The binder covered a surface of the DUF2141 domain-containing protein from Sphingomonadales that was made mostly of loops, together with a few strand residues and the end of the chain. Exposed hydrophobic side chains lay there among lysines, arginines and some acidic residues. All structures and effects described here were computed, and none was measured.

Target sequence: MRTPAICFAALTLSAASPQGNPIVVSVGGVTASKGRVHVDVCPPAKFTREDCPWSAEAPAKAGTTVVTVPGVPAGRYAAQAYYDANDNGKADRNFVGMPTELIGFSNNVKVKLSRPKFEAAAFDHGDGPTRIAFSVRKIP

Starting binder sequence: GEEPELSEEDYREYLRRSEALEREYARLERRLKRLERRGPRGSRKEIEEVERKMERVKAEFRRLMRKYQSPPYKQFYKRFLGQ

Modelled complex:
């Protein structure tokens, strides 16, 4: 047996997985079946500070809306969601120009005036699909 | 903690007050639309009074926001809304 190529080829390819795995997010607290729910998946450096590299949207369903974020590499992340009742590409704003979207964070981190901390919202994502759930609510 | 957090009682007070101002603005907006349908020349003084009340409600809401809203959420909103 001079060429057990299967063993060596498998070891070299296991170090590269370019597509990642999905994160399936159940978003509660959605108030109407109108508009869209948006989810971001964020590494520590970007959470609440910069744009996040993985995101997805789904049509809103009142109560719970499921949003699947595809192609996320294994790692430690925090997720955030918002409900956009106005599906015309414009921000939902009230009569003084304040955004009115409902917002939430993974692990149901309390939505108060202080910035959510990454470690409070953090979850692990491994070699397969990850399932998380959290709710959106009105913020000040 | 490193940053002060808004208490749950303060959050509920914010929701109560903000929702009341939203209802008042909606009432004034409906009244304005009815007055405008009657012809602006016949209702000019009433329209101006309603518009002044609406501006006072906006000013009160902005004062409420300054009392309770924190800068980190404001930047967060802008980043996600793309505007």

The binder was an 83-residue minibinder with three helices. Each step made one swap in the reference, meaning the best design up to that point, and a swap was carried forward only if it improved predicted binding.

Step 1 was L15->Y, in helix 1, where the leucine lay against target K138. Scoring suggested poorer binding to the target. The variant could not be placed reliably, so its contacts were unknown; the larger ring may have lacked room.

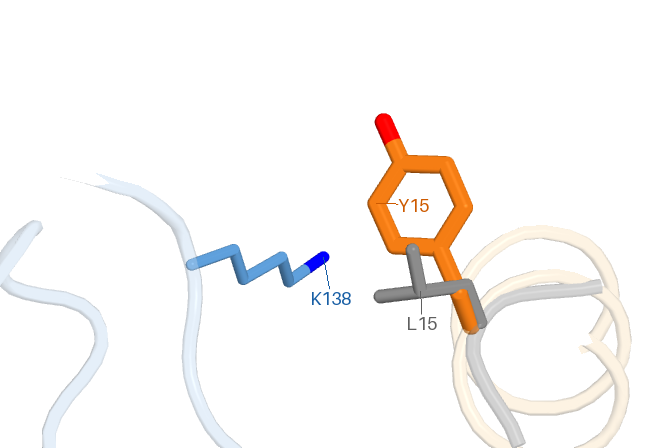
L15->Y overlaid on the earlier pose beside target K138, with the old side chain gray, the new one orange and the target residue blue. Dashes in these pictures mark polar contacts in a single prediction; the discussion ignores those that don't recur across predictions.

Step 2 was Y77->I, in helix 3, where the tyrosine touched target P99, I103 and I139. The variant was predicted to engage the target more strongly than the reference did, and replaced it. I77 rested on target M98 and P99, and its backbone hydrogen-bonded to target R93. A smaller hydrophobic residue may have let the helix settle better, as binder Y73 also gained a hydrogen bond to the backbone of target P140.

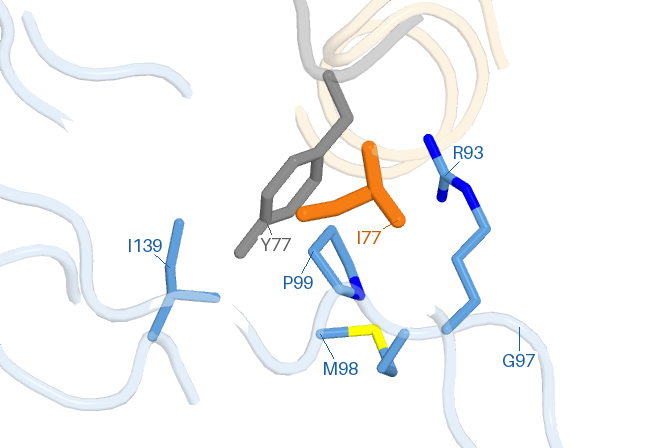
Y77->I among target R93, G97, M98, P99 and I139, with the old binder overlaid on the new pose.

Step 3 evaluated K58->L, at a helix 2 lysine that leaned on target F95. This binder was expected to bind far more weakly than the reference, and no dependable pose emerged. Leucine usually suits an aromatic neighbour, so the lysine's charge or its tolerance of water may have mattered.

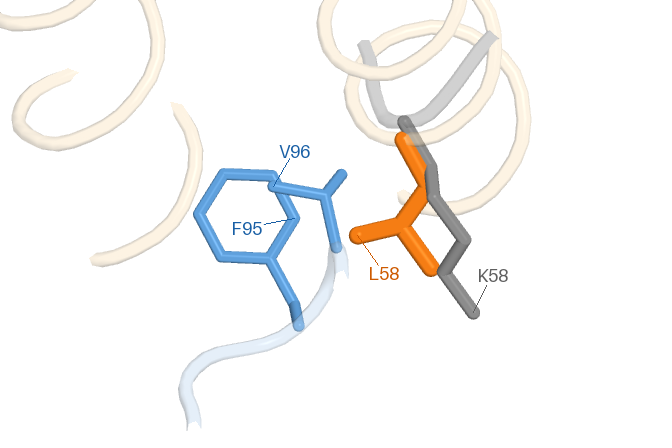
K58->L overlaid on the earlier pose, near target F95 and V96.

Step 4, I77->V, shortened the helix 3 residue that touched target M98, P99 and R93. Scoring suggested essentially unchanged binding, and I77 stayed. Valine kept the same packing and backbone hydrogen bond, so the extra carbon of isoleucine probably added little.

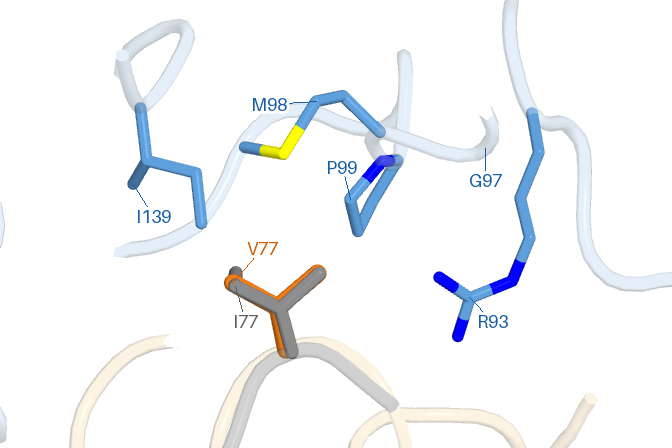
I77->V with target R93, G97, M98, P99 and I139.

Step 5 was L6->Y, in the binder's opening loop, where the leucine met target L113. In the model, this variant engaged the target about as strongly as the reference did. Tyrosine met the same residue, which apparently accepted either partner.

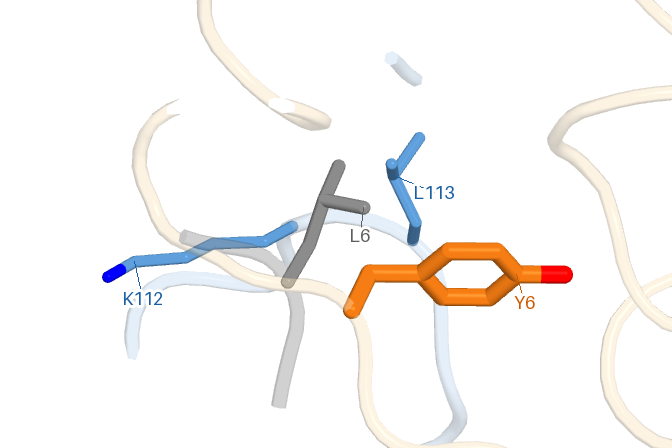
L6->Y beside target K112 and L113.

Step 6 evaluated Y11->V, in helix 1, where the ring contacted target K112, L113 and P140. Predicted binding was far weaker than for the reference. No trustworthy pose showed why, but valine is branched close to the backbone and may have sat poorly in this helix.

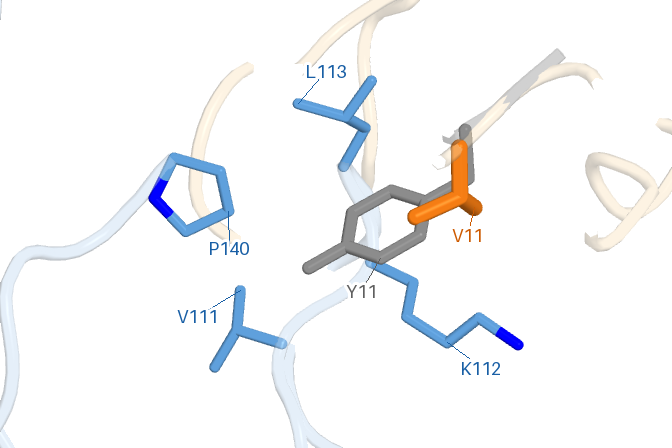
Y11->V overlaid on the earlier pose, with target V111, K112, L113 and P140.

Step 7, Y14->F, removed the hydroxyl from a helix 1 ring lying against target L113 and P140. Scoring pointed to poorer predicted binding. F14 retained only L113, while binder Y11 lost both of those target residues and binder E22 lost its salt bridge to target K138. The hydroxyl may have helped to position helix 1.

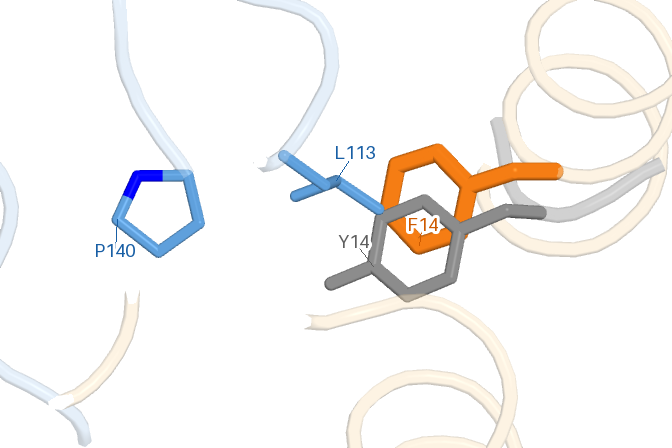
Y14->F with target L113 and P140.

Step 8 was L81->F, in helix 3, where the leucine touched target Y82 and A91. The variant was computed to engage the target more strongly and became the reference, with I77 retained. F81 reached target A91, P99, I103 and I139, and binder F80 gained target Q80 and F105. The broader ring probably filled this hydrophobic patch more completely.

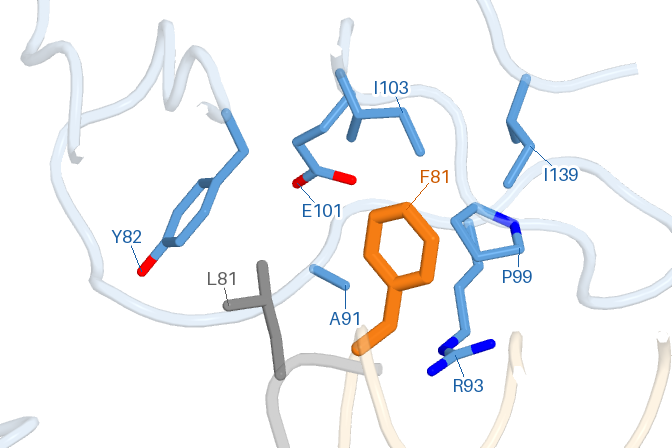
L81->F among target Y82, A91, R93, P99, E101, I103 and I139.

Step 9 evaluated E8->D, at a helix 1 glutamate salt-bridged to target K112. This binder was expected to bind about as strongly as the reference. Aspartate preserved the bridge, suggesting that either acid was long enough.

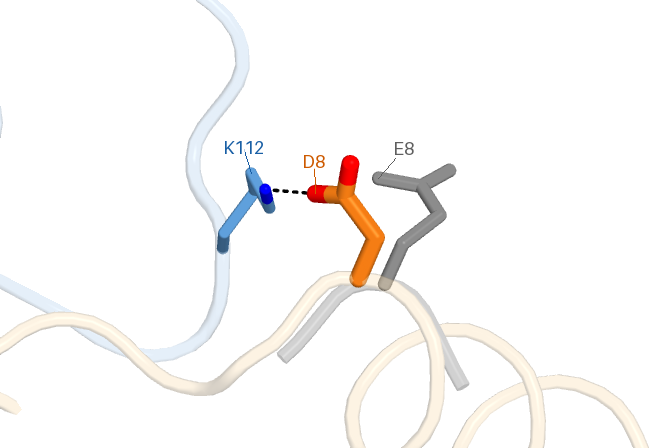
E8->D beside target K112.

Step 10 was K58->M, in helix 2, where the lysine now touched target F95 and V96. Scoring suggested much poorer binding, and the variant's placement was uncertain. Methionine is long and flexible like lysine, yet fared as leucine had, which pointed to the missing charged tip. The lysine had no salt bridge to the target, however, so the contacts left the loss unexplained.

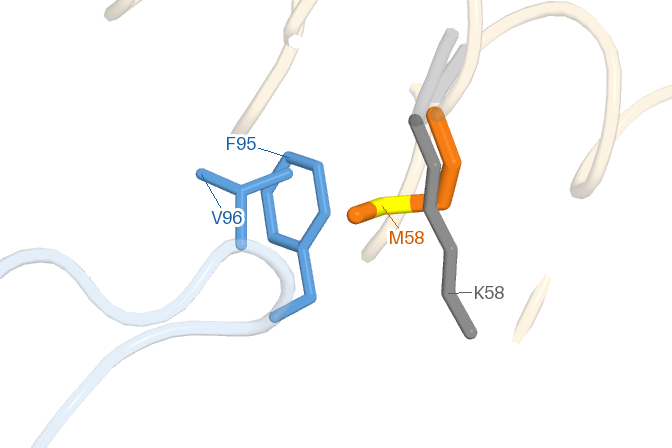
K58->M overlaid on the earlier pose, near target F95 and V96.

Step 11 was F61->S, at a helix 2 ring that rested on target F95 and V96. The modelled variant engaged the target less strongly than the reference did. Serine kept only F95, and presumably buried less of this hydrophobic loop.

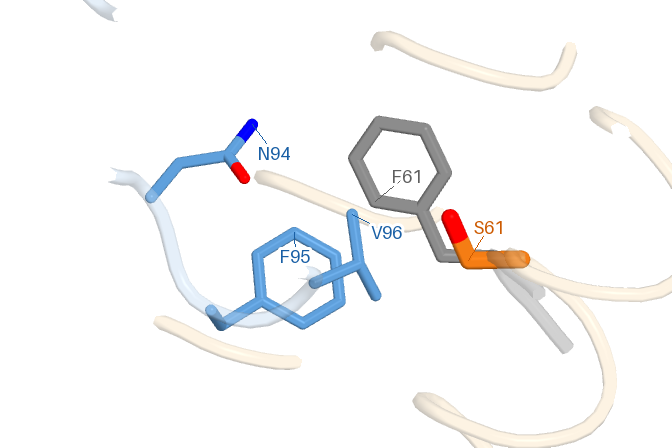
F61->S with target N94, F95 and V96.

Step 12 evaluated Y14->F again, now alongside binder F81, with the tyrosine still on target L113 and P140. This binder was predicted to bind more weakly than the reference. Here F14 kept both contacts, although binder F76 and F81 lost target I139. The hydroxyl seemed useful in both backgrounds, but no shared contact change explained why.

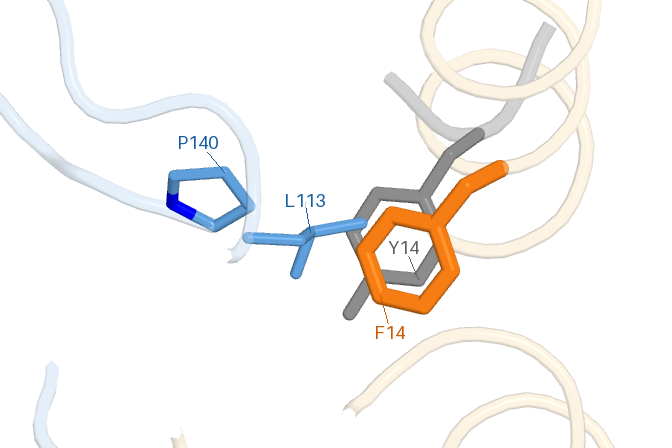
Y14->F beside target L113 and P140.

Step 13, R79->D, reversed a charge in helix 3. The arginine had touched target R49 and E50, hydrogen-bonded to the R49 backbone and formed a salt bridge with target D51. Scoring suggested better binding, and the swap joined I77 and F81 in the reference. D79 formed salt bridges with target R49 and R115, and backbone-to-backbone hydrogen bonds linked it to target E50 and binder F80 to target T48. A short acid probably suited the two arginines and let the backbones approach.

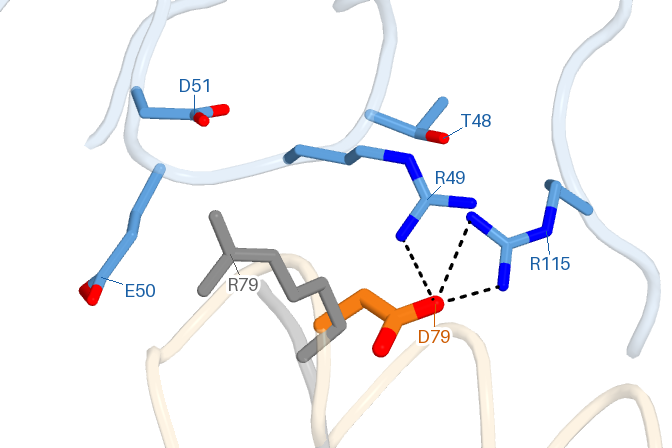
R79->D among target T48, R49, E50, D51 and R115.

Step 14 was E2->S, in the opening loop, where the glutamate had no lasting target contact in the reference. The variant was predicted to engage the target about as strongly as the reference did. Serine found no stable partner either, the likely reason that little changed.

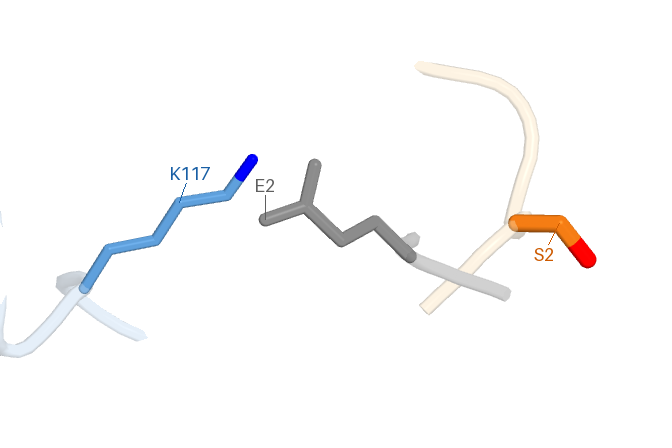
E2->S with target K117.

Step 15 evaluated G82->Q, in the loop after helix 3, where the glycine only grazed target E50. Computed binding roughly matched the reference. Glutamine made no persistent contact. The backbone hydrogen bonds of binder D79 and F80 and the bridge to target R49 disappeared, apparently at little cost.

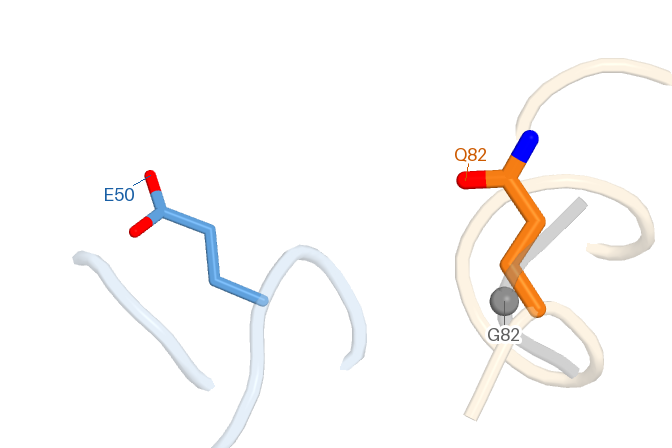
G82->Q near target E50.

Step 16 was F61->D, at the helix 2 ring against target F95 and V96. Scoring suggested poorer binding. Aspartate still touched both, but binder V57 lost target F95, and helix 3 lost contact with target V111 through binder F76 and with target I103 through binder F81. As with serine, a small polar group seemed a poor substitute for the ring.

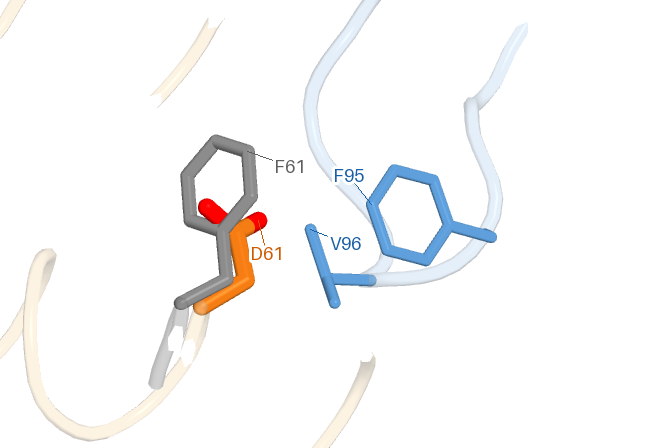
F61->D with target F95 and V96.

Step 17 was F80->S, in helix 3, where the phenylalanine contacted target T48, Q80, Y82, I103 and F105. In the prediction, the variant engaged the target about as strongly as the reference did. Serine merely brushed T48 and Y82, and binder D79 lost its bridge to target R49 and its hydrogen bond to target E50. The contacts did not explain this tolerance.

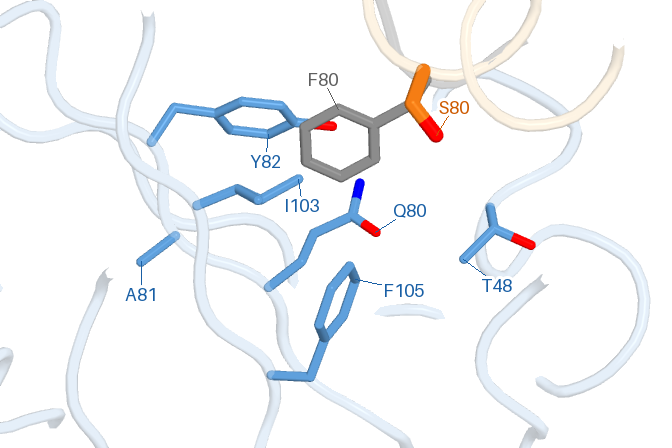
F80->S among target T48, Q80, A81, Y82, I103 and F105.

Step 18 evaluated Y11->N, in helix 1, where the tyrosine now lay on target K112 and P140. This binder was expected to bind about as strongly as the reference. Asparagine kept only K112, so the ring appeared dispensable here. The earlier loss with valine may have reflected its shape or lack of polarity, or the different reference.

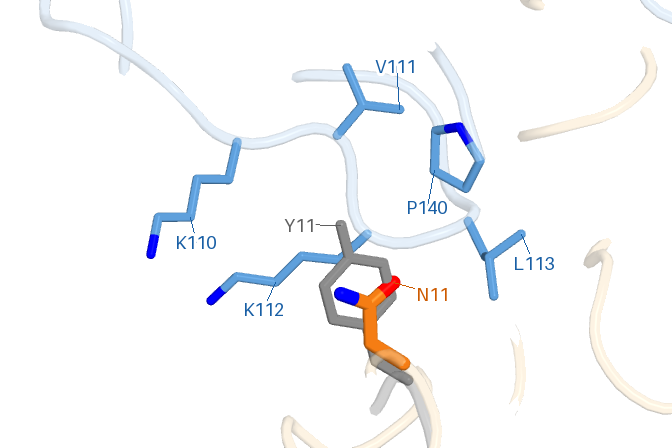
Y11->N with target K110, V111, K112, L113 and P140.

Step 19 was G82->K, at the loop glycine in marginal contact with target E50. Scoring suggested roughly unchanged binding. Lysine formed a salt bridge with target D51, but binder D79 and F80 lost the same bonds as with glutamine. Since both swaps were neutral, the new bridge probably contributed little.

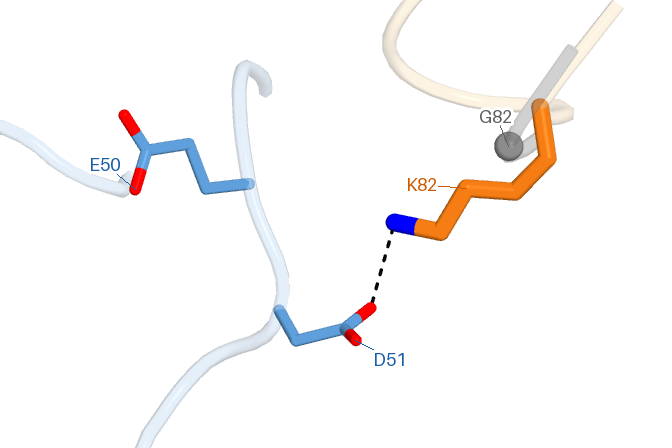
G82->K beside target E50 and D51.

The best design overall was the reference set in step 13, carrying Y77->I + R79->D + L81->F, all in helix 3. Its predicted binding was far better than that of the start, and its interface was modelled with confidence.

Best binder sequence: GEEPELSEEDYREYLRRSEALEREYARLERRLKRLERRGPRGSRKEIEEVERKMERVKAEFRRLMRKYQSPPYKQFIKDFFGQ

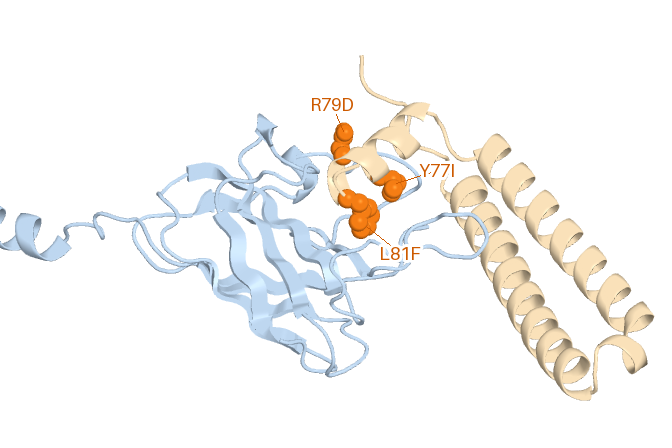
The whole final complex, with the target pale blue, the binder pale orange and the side chains of Y77->I + R79->D + L81->F as orange spheres.

For this target, the predictions favored a helix 3 with a compact hydrophobic residue, isoleucine or valine, at binder position 77 against target P99. They also favored phenylalanine at 81, over target A91, P99, I103 and I139, and aspartate at 79, facing target R49 and R115. Binder Y73 and F76 made broad contacts but were never varied. In the other helices, the predictions favored keeping binder Y14, hydroxyl included, and L15 near the end of the target chain, with binder K58 and F61 against the target loop bearing F95 and V96.

The swaps to avoid, by the same predictions, were above all leucine or methionine at binder position 58 and valine at 11, followed by serine or aspartate at 61, phenylalanine at 14 and tyrosine at 15. Binder positions 2, 6, 8, 80 and 82 tolerated the swaps tried, and 11 tolerated asparagine. Extent of contact was an unreliable guide to importance: the well-packed binder F80 could become serine at little predicted cost, whereas K58, with its modest contacts, tolerated neither replacement.